Substitutions in a minibinder against a Pseudoalteromonas GAF domain protein

The target is a GAF domain-containing protein from Pseudoalteromonas, possibly a single domain of it. Its site combines strands, neighbouring loops and part of a helix.

Target sequence: MSSNEYHLSYECFLENPLYEQVSLPNRFINELNQTHKRLAILHVLTHWSPFLFNWDRASVVLAQHEGYLNLVSAFGSEAIANEIPLPIDYTLVGRVFKTKKLIICKQLSLSKEQDCRMLAQAGLGTCMDAPIIYQKQCVGTLNVARFSGEFTKQEAIKLFYIADLLGSALHLCKD

Starting 80-residue binder: MKIEDLKDLSWEELKNKFIIAELFTDLYKNNGYSPDEVLEILLKLLIERYKEYNSHSEEDKKIFKRNIRILKFYALLFSQ

This is the structural model for those sequences.
Amino acid sequence: MSSNEYHLSYECFLENPLYEQVSLPNRFINELNQTHKRLAILHVLTHWSPFLFNWDRASVVLAQHEGYLNLVSAFGSEAIANEIPLPIDYTLVGRVFKTKKLIICKQLSLSKEQDCRMLAQAGLGTCMDAPIIYQKQCVGTLNVARFSGEFTKQEAIKLFYIADLLGSALHLCKD
Amino acid sequence: MKIEDLKDLSWEELKNKFIIAELFTDLYKNNGYSPDEVLEILLKLLIERYKEYNSHSEEDKKIFKRNIRILKFYALLFSQ
Repeated sequence: MSSNEYHLSYECFLENPLYEQVSLPNRFINELNQTHKRLAILHVLTHWSPFLFNWDRASVVLAQHEGYLNLVSAFGSEAIANEIPLPIDYTLVGRVFKTKKLIICKQLSLSKEQDCRMLAQAGLGTCMDAPIIYQKQCVGTLNVARFSGEFTKQEAIKLFYIADLLGSALHLCKD
Repeated sequence: MKIEDLKDLSWEELKNKFIIAELFTDLYKNNGYSPDEVLEILLKLLIERYKEYNSHSEEDKKIFKRNIRILKFYALLFSQ
């Protein structure tokens, strides 16, 4: 039986031939590099994400407290106010954070992770969560979900690439 | 954490969103309560400590509302 999950390590992401083929709008990269405040970075991502990736829901969580990730941005059918803590235990975002691997959950309804089950209850079919890594440390996750359709290998490389850019931008923030 | 330990928590402690999350998780996982029972317990506590606090800034009101949303989110999360 095939696994319900696909995993991609940071090393495999960097060595993948598709890494060299990632193409992002120059204006997105420039705007991301011009911001030095966390909220401004998240606004740049929110503005550009519909143009970067095909998703029905997206979110960012950042590590701010032992045992928890903080949901700092969510976009799509339910935009949630910031600052909701997510437990690292019992969640897919928590496993992505701990393992530093991008994970695709192919069928959310079959997952035992609590965040995946909530997404399935909202009608989403699949998700893909990428670790935000800077200098071998995971600082959060960048997450997308769809009502239907599979995430491809190229899409996994692209999301991981965007997460890597986000890690660099967040590191340079002064707030 | 046991339910009797809740009596020592003040509004200043309950303002912290991570303490709210930790309390919910601990009561749910370590004390055998359902998510709805934990929600009821912690909502009552949060409301009681907020009412006892003698200064309600606009920031405190925002924090109170946010922490209610966190408790409801956790009840849904752990009901999955």

Binder helix 3 lies against target H65, Y68, E83, P85 and Y90, while helix 5 runs from target I84–P87 towards Q114, M118 and Q121. All structures and binding effects here are inferred by computation, not observed. Each design is compared with the template, the best design so far, initially the starting binder.

Binder L77 rests on target P87, Q114 and M118. How would you characterise the binding outcome of L77H?

Prediction: Greatly impaired binding. H77 hydrogen-bonds to target Q114 and touches Y90, but leaves P87 and M118. A polar ring probably compensates poorly for the lost hydrophobic packing.

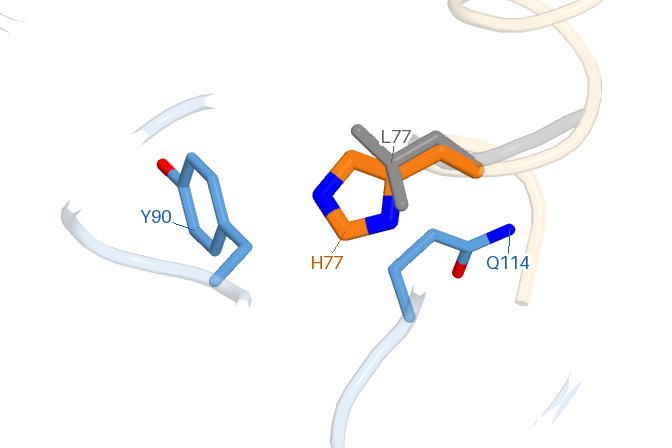
L77H near target Y90 and Q114, with the old binder overlaid on the new pose (old side chain gray, new orange, target residues blue). Each close-up shows one of several predicted models, with close polar atoms joined by dashes; the text goes by what most predictions agree on, which may be fewer bonds.

Binder K29 lies against target Y90. Is K29F likely to strengthen binding?

Prediction: No, it probably weakens it severely. No reliable complex emerges. Although phenylalanine could in principle stack on tyrosine, this position may need a polar tip.

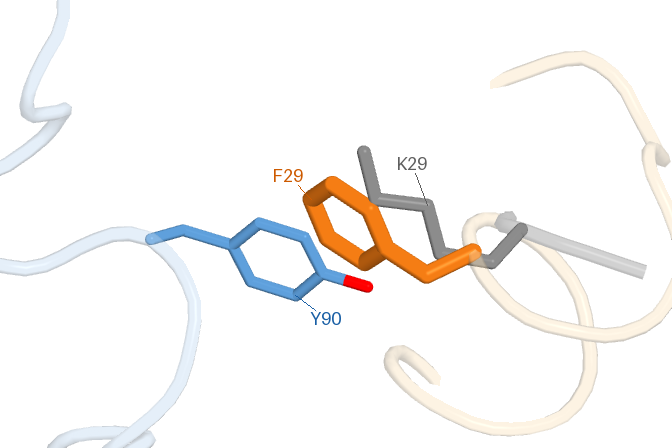
K29F beside target Y90, overlaid on the template's pose.

Binder K17 forms a salt bridge with target E83, E22 hydrogen-bonds to target H65, F73 touches target I84, L86 and M118, and Q80 contacts target R117, M118 and Q121. Is complex formation favoured or disfavoured by K17A/E22K/F73Y/Q80E?

Prediction: Strongly disfavoured. The links to target E83, H65 and I84 disappear, and binder E80 finds no lasting partner. These losses may add up, but no single substitution can be blamed.

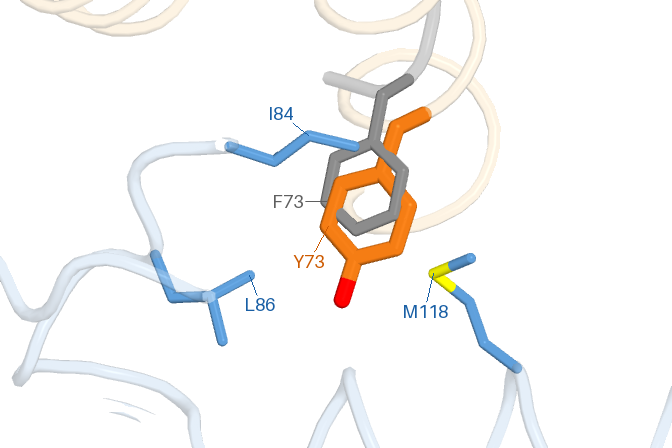
F73Y with target I84, L86 and M118.

Besides pairing with target E83, binder K17 touches target P85. Does K17P hurt binding?

Prediction: No, it is essentially neutral. Proline loses the salt bridge but still meets target P85, suggesting that the charge pair is dispensable here. The template stays unchanged.

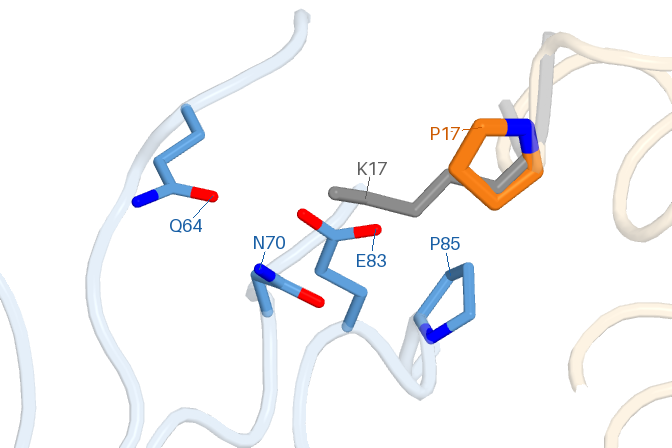
K17P with target Q64, N70, E83 and P85.

Binder F18 nestles among target Q64, H65, Y68 and P85. What is the binding outcome of F18S?

Prediction: Severely impaired binding. The binder cannot be placed with confidence, probably because serine is too small and polar to replace the ring's broad contact.

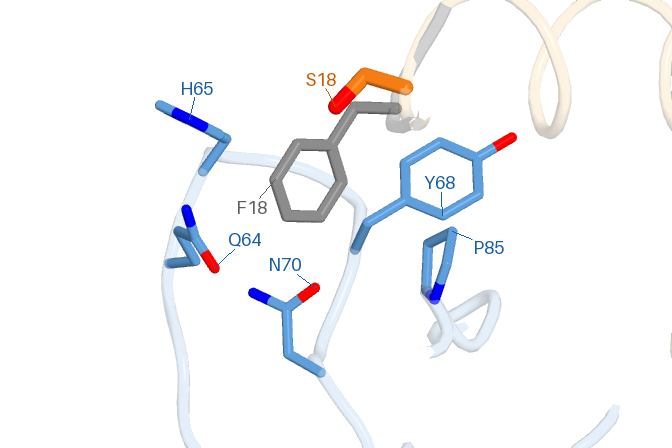
F18S among target Q64, H65, Y68, N70 and P85.

Binder R69 grazes target A81, while binder Y74 covers target P85 and P87 and hydrogen-bonds to the P85 backbone. Is R69L/Y74I likely to strengthen binding?

Prediction: No, it probably weakens it greatly. The docking becomes uncertain. Losing the tyrosine's ring and hydroxyl is the likelier cause, although neither substitution is tested alone.

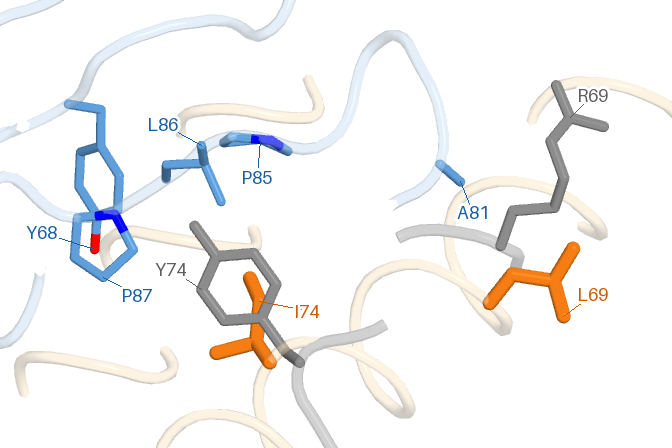
R69L/Y74I with target Y68, A81, P85, L86 and P87.

Binder F18 touches target Q64, H65, Y68 and P85, whereas binder R69 only brushes target A81. Does F18Y/R69A favour or disfavour complex formation?

Prediction: Neither; formation is about the same, and the pair is not kept. Y18 retains target H65, Y68 and P85, and A69 skims target I84. Keeping an aromatic ring at binder position 18 seems to preserve the packing that matters.

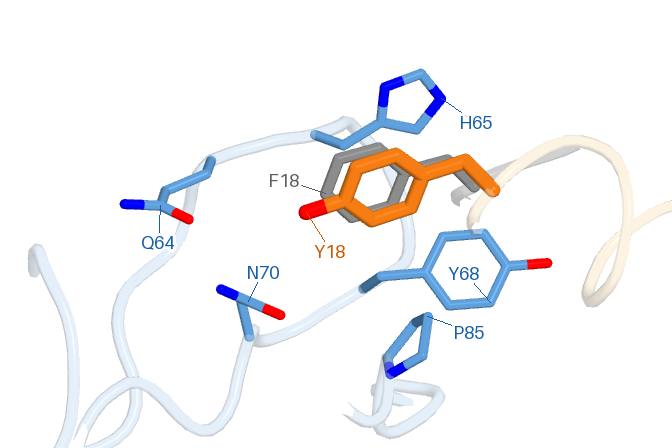
F18Y among target Q64, H65, Y68, N70 and P85.

The template still has K29 against target Y90. Does K29M hurt binding?

Prediction: Yes, binding suffers badly, and no convincing bound arrangement remains. Methionine resembles lysine in shape but lacks its charged end, so this result, like K29F, suggests a need for polarity.

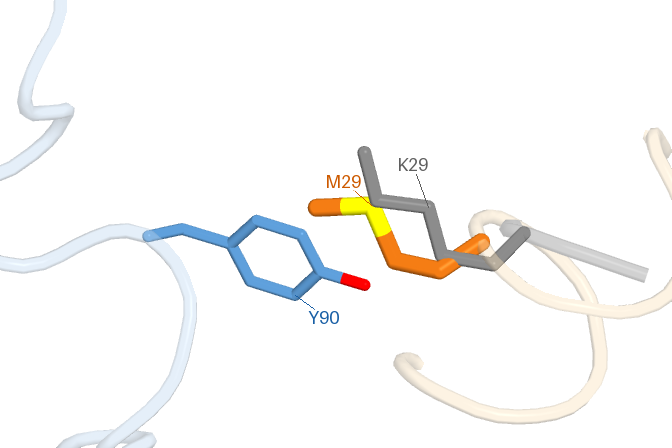
K29M beside target Y90, overlaid on the template's pose.

Binder I70 sits on target P85. How does I70V affect binding?

Prediction: Improved binding, and I70V enters the template. V70 still touches target P85, while binder F73 reaches target I80 and binder K17 gains a hydrogen bond to the backbone of target E83. Trimming one carbon may let the helices settle more snugly.

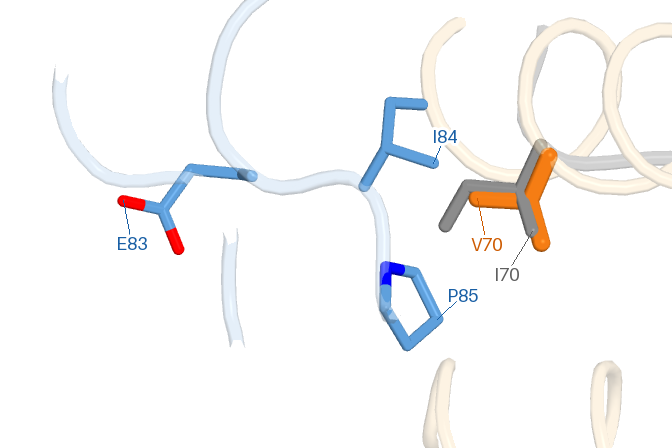
I70V with target E83, I84 and P85.

Binder A21 and E22 both touch target Y68, binder Y74 engages target P85 and P87, and binder L76 meets target M118. Is A21L/E22F/Y74W/L76F likely to strengthen binding?

Prediction: No, it probably weakens it sharply. The modelled complex is unreliable. Every side chain grows, so crowding is plausible, as is loss of the tyrosine's hydrogen bond, but the effects cannot be separated.

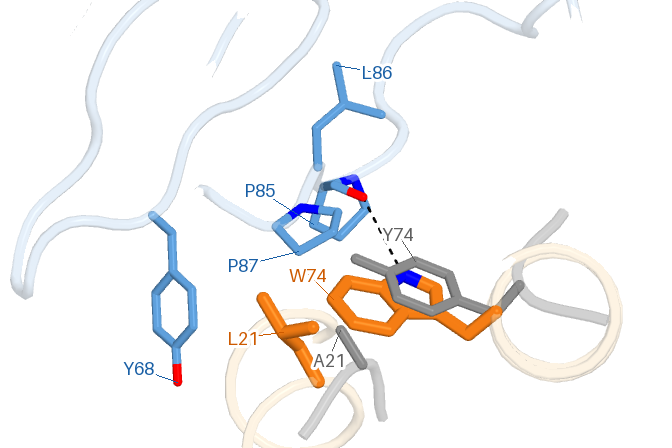
A21L and Y74W with target Y68, P85, L86 and P87.

Binder L76 and L77 share target M118, and L77 also meets target P87 and Q114. Is complex formation favoured or disfavoured by L76Q/L77F?

Prediction: Favoured, and both substitutions join the template. Q76 keeps target M118 and hydrogen-bonds to target Q121. F77 retains the leucine's partners and extends to target Y90 and T91, while binder K29 gains a hydrogen bond to Y90. Fuller packing and the added polar links may both contribute.

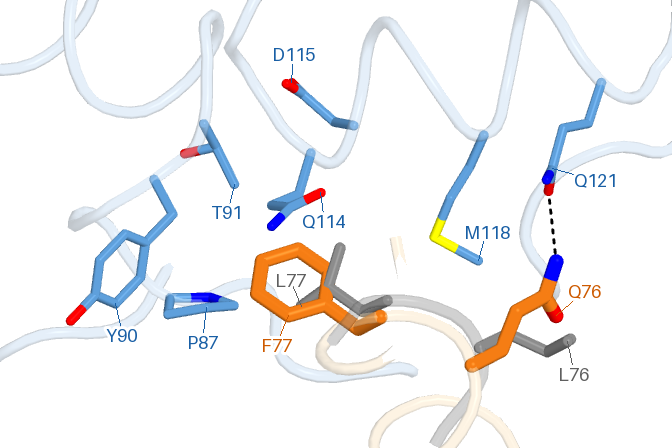
L76Q/L77F with target P87, Y90, T91, Q114, M118 and Q121.

Binder F77 now spans target P87, Y90, T91, Q114 and M118, and binder Q80 touches target Q114 and M118 and hydrogen-bonds to Q121. Does F77I/Q80N hurt binding?

Prediction: Yes, binding suffers greatly. The binder has no well-defined placement. Both replacements are shorter, so either may fall short of its former partners.

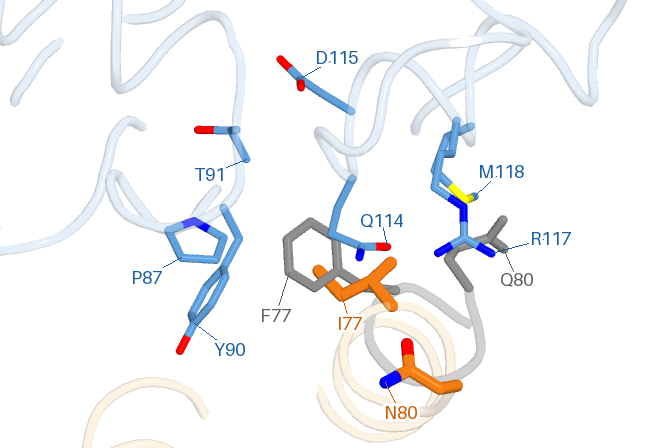
F77I/Q80N with target P87, Y90, T91, Q114, R117 and M118.

Binder T25 grazes target Y68, K29 hydrogen-bonds to target Y90, K51 has no consistent target partner, and Q80 meets target Q114, M118 and Q121. How would you characterise the outcome of T25R/K29E/K51E/Q80L?

Prediction: Improved binding, and all four pass into the template. R25 hydrogen-bonds to target Y68 and forms a salt bridge with target D89. E29 keeps a hydrogen bond to target Y90, and E51 stays out of the interface. L80 lies against target R117, M118 and Q121, its backbone hydrogen-bonding to Q114. The new charge pair and the leucine's packing are plausible contributors, though neither is isolated.

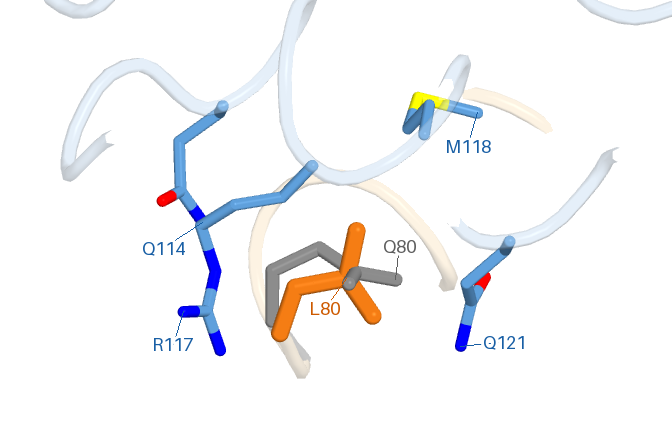
Q80L with target Q114, R117, M118 and Q121.

Binder K17 contacts target N70, E83 and P85, and R25 links target Y68 and D89. Binder F73 covers target I80, I84, L86 and M118, and F78 meets target Y90. Is K17Q/R25P/F73M/F78W likely to strengthen binding?

Prediction: No, it probably weakens it drastically. No trustworthy complex results. Proline removes the arginine's polar group and may distort helix 3, while the changes to the two rings could also disturb packing.

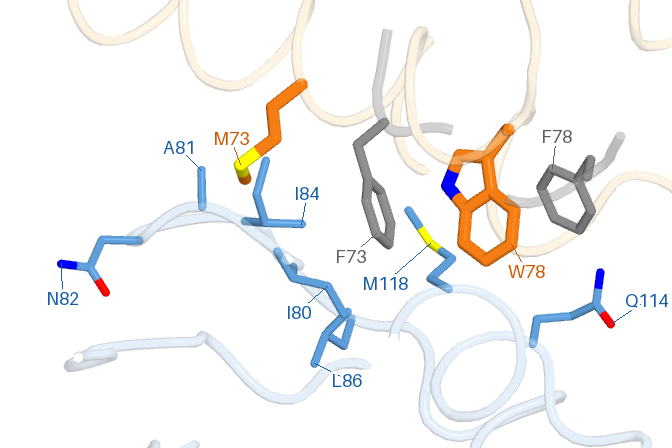
F73M and F78W overlaid on the template's pose, with target I80, I84, L86, Q114 and M118.

Binder K17 engages target N70, E83 and P85, E22 meets target H65 and Y68, and V70 touches target I84 and P85. Binder N54, in a loop, has no regular target contact. Is complex formation favoured or disfavoured by K17Q/E22F/N54G/V70I?

Prediction: Strongly disfavoured. The bound geometry is too uncertain for contacts to explain why. V70I reverses an earlier gain and E22F removes the group that hydrogen-bonds to target H65, so both are suspects.

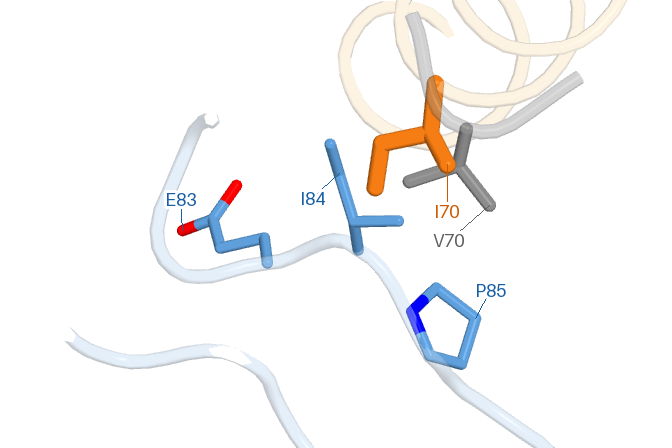
V70I with target E83, I84 and P85.

Binder R69 makes only glancing contact with target A81, N82 and I84. Does R69I hurt binding?

Prediction: No, it is essentially neutral, and the template keeps arginine. I69 merely brushes target A81 and I84, which suggests a peripheral position.

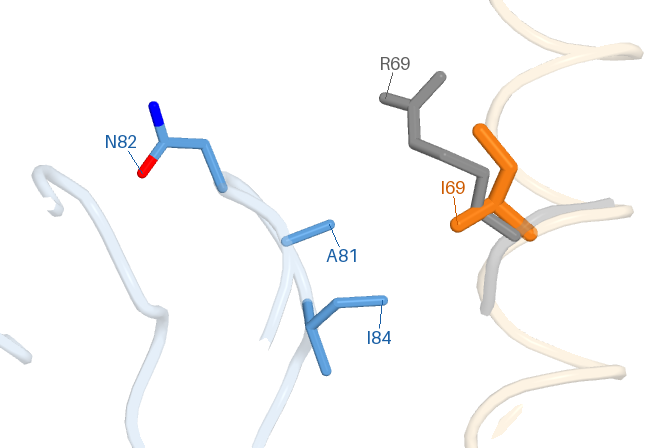
R69I with target A81, N82 and I84.

The best design overall carries T25R/K29E/K51E/I70V/L76Q/L77F/Q80L. It is predicted to bind far better than the starting binder, through a confidently modelled interface.

Final sequence: MKIEDLKDLSWEELKNKFIIAELFRDLYENNGYSPDEVLEILLKLLIERYEEYNSHSEEDKKIFKRNIRVLKFYAQFFSL

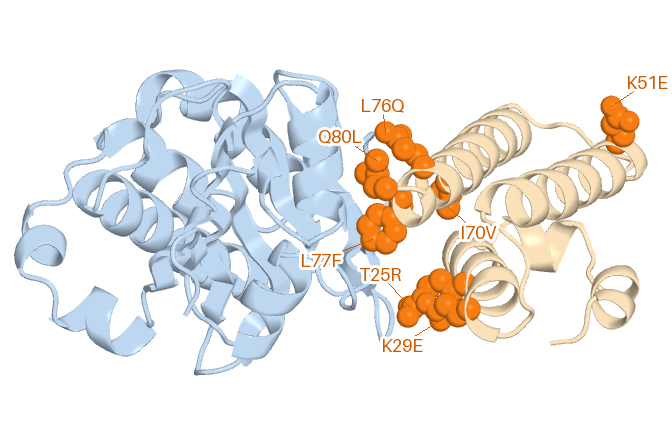
The final complex, with the target pale blue, the binder pale orange and side chains that differ from the start as orange spheres.

Against this target, the predictions favour an aromatic core on two binder helices. Position 18 suits phenylalanine or tyrosine against target H65, Y68 and P85. Binder F73, Y74, F77 and F78 together cover target I84–P87, Y90 and M118, with Y74 also hydrogen-bonding to the target backbone. Beside them, valine is preferred to isoleucine at binder position 70, the only gain traced to a single substitution.

Around this core, the favoured combination pairs binder E22 with target H65, R25 with target Y68 and D89, E29 with target Y90, and Q76 with target Q121, while binder L80 lies along the target helix. Binder positions 17 and 69 tolerate some change. The predictions argue against serine at 18, histidine at 77 and hydrophobic side chains at 29. Less certainly, because the evidence comes from combined substitutions, they also discourage replacing E22, F73 or Y74, adding bulk at 21, shortening F77 to isoleucine and placing proline at 25.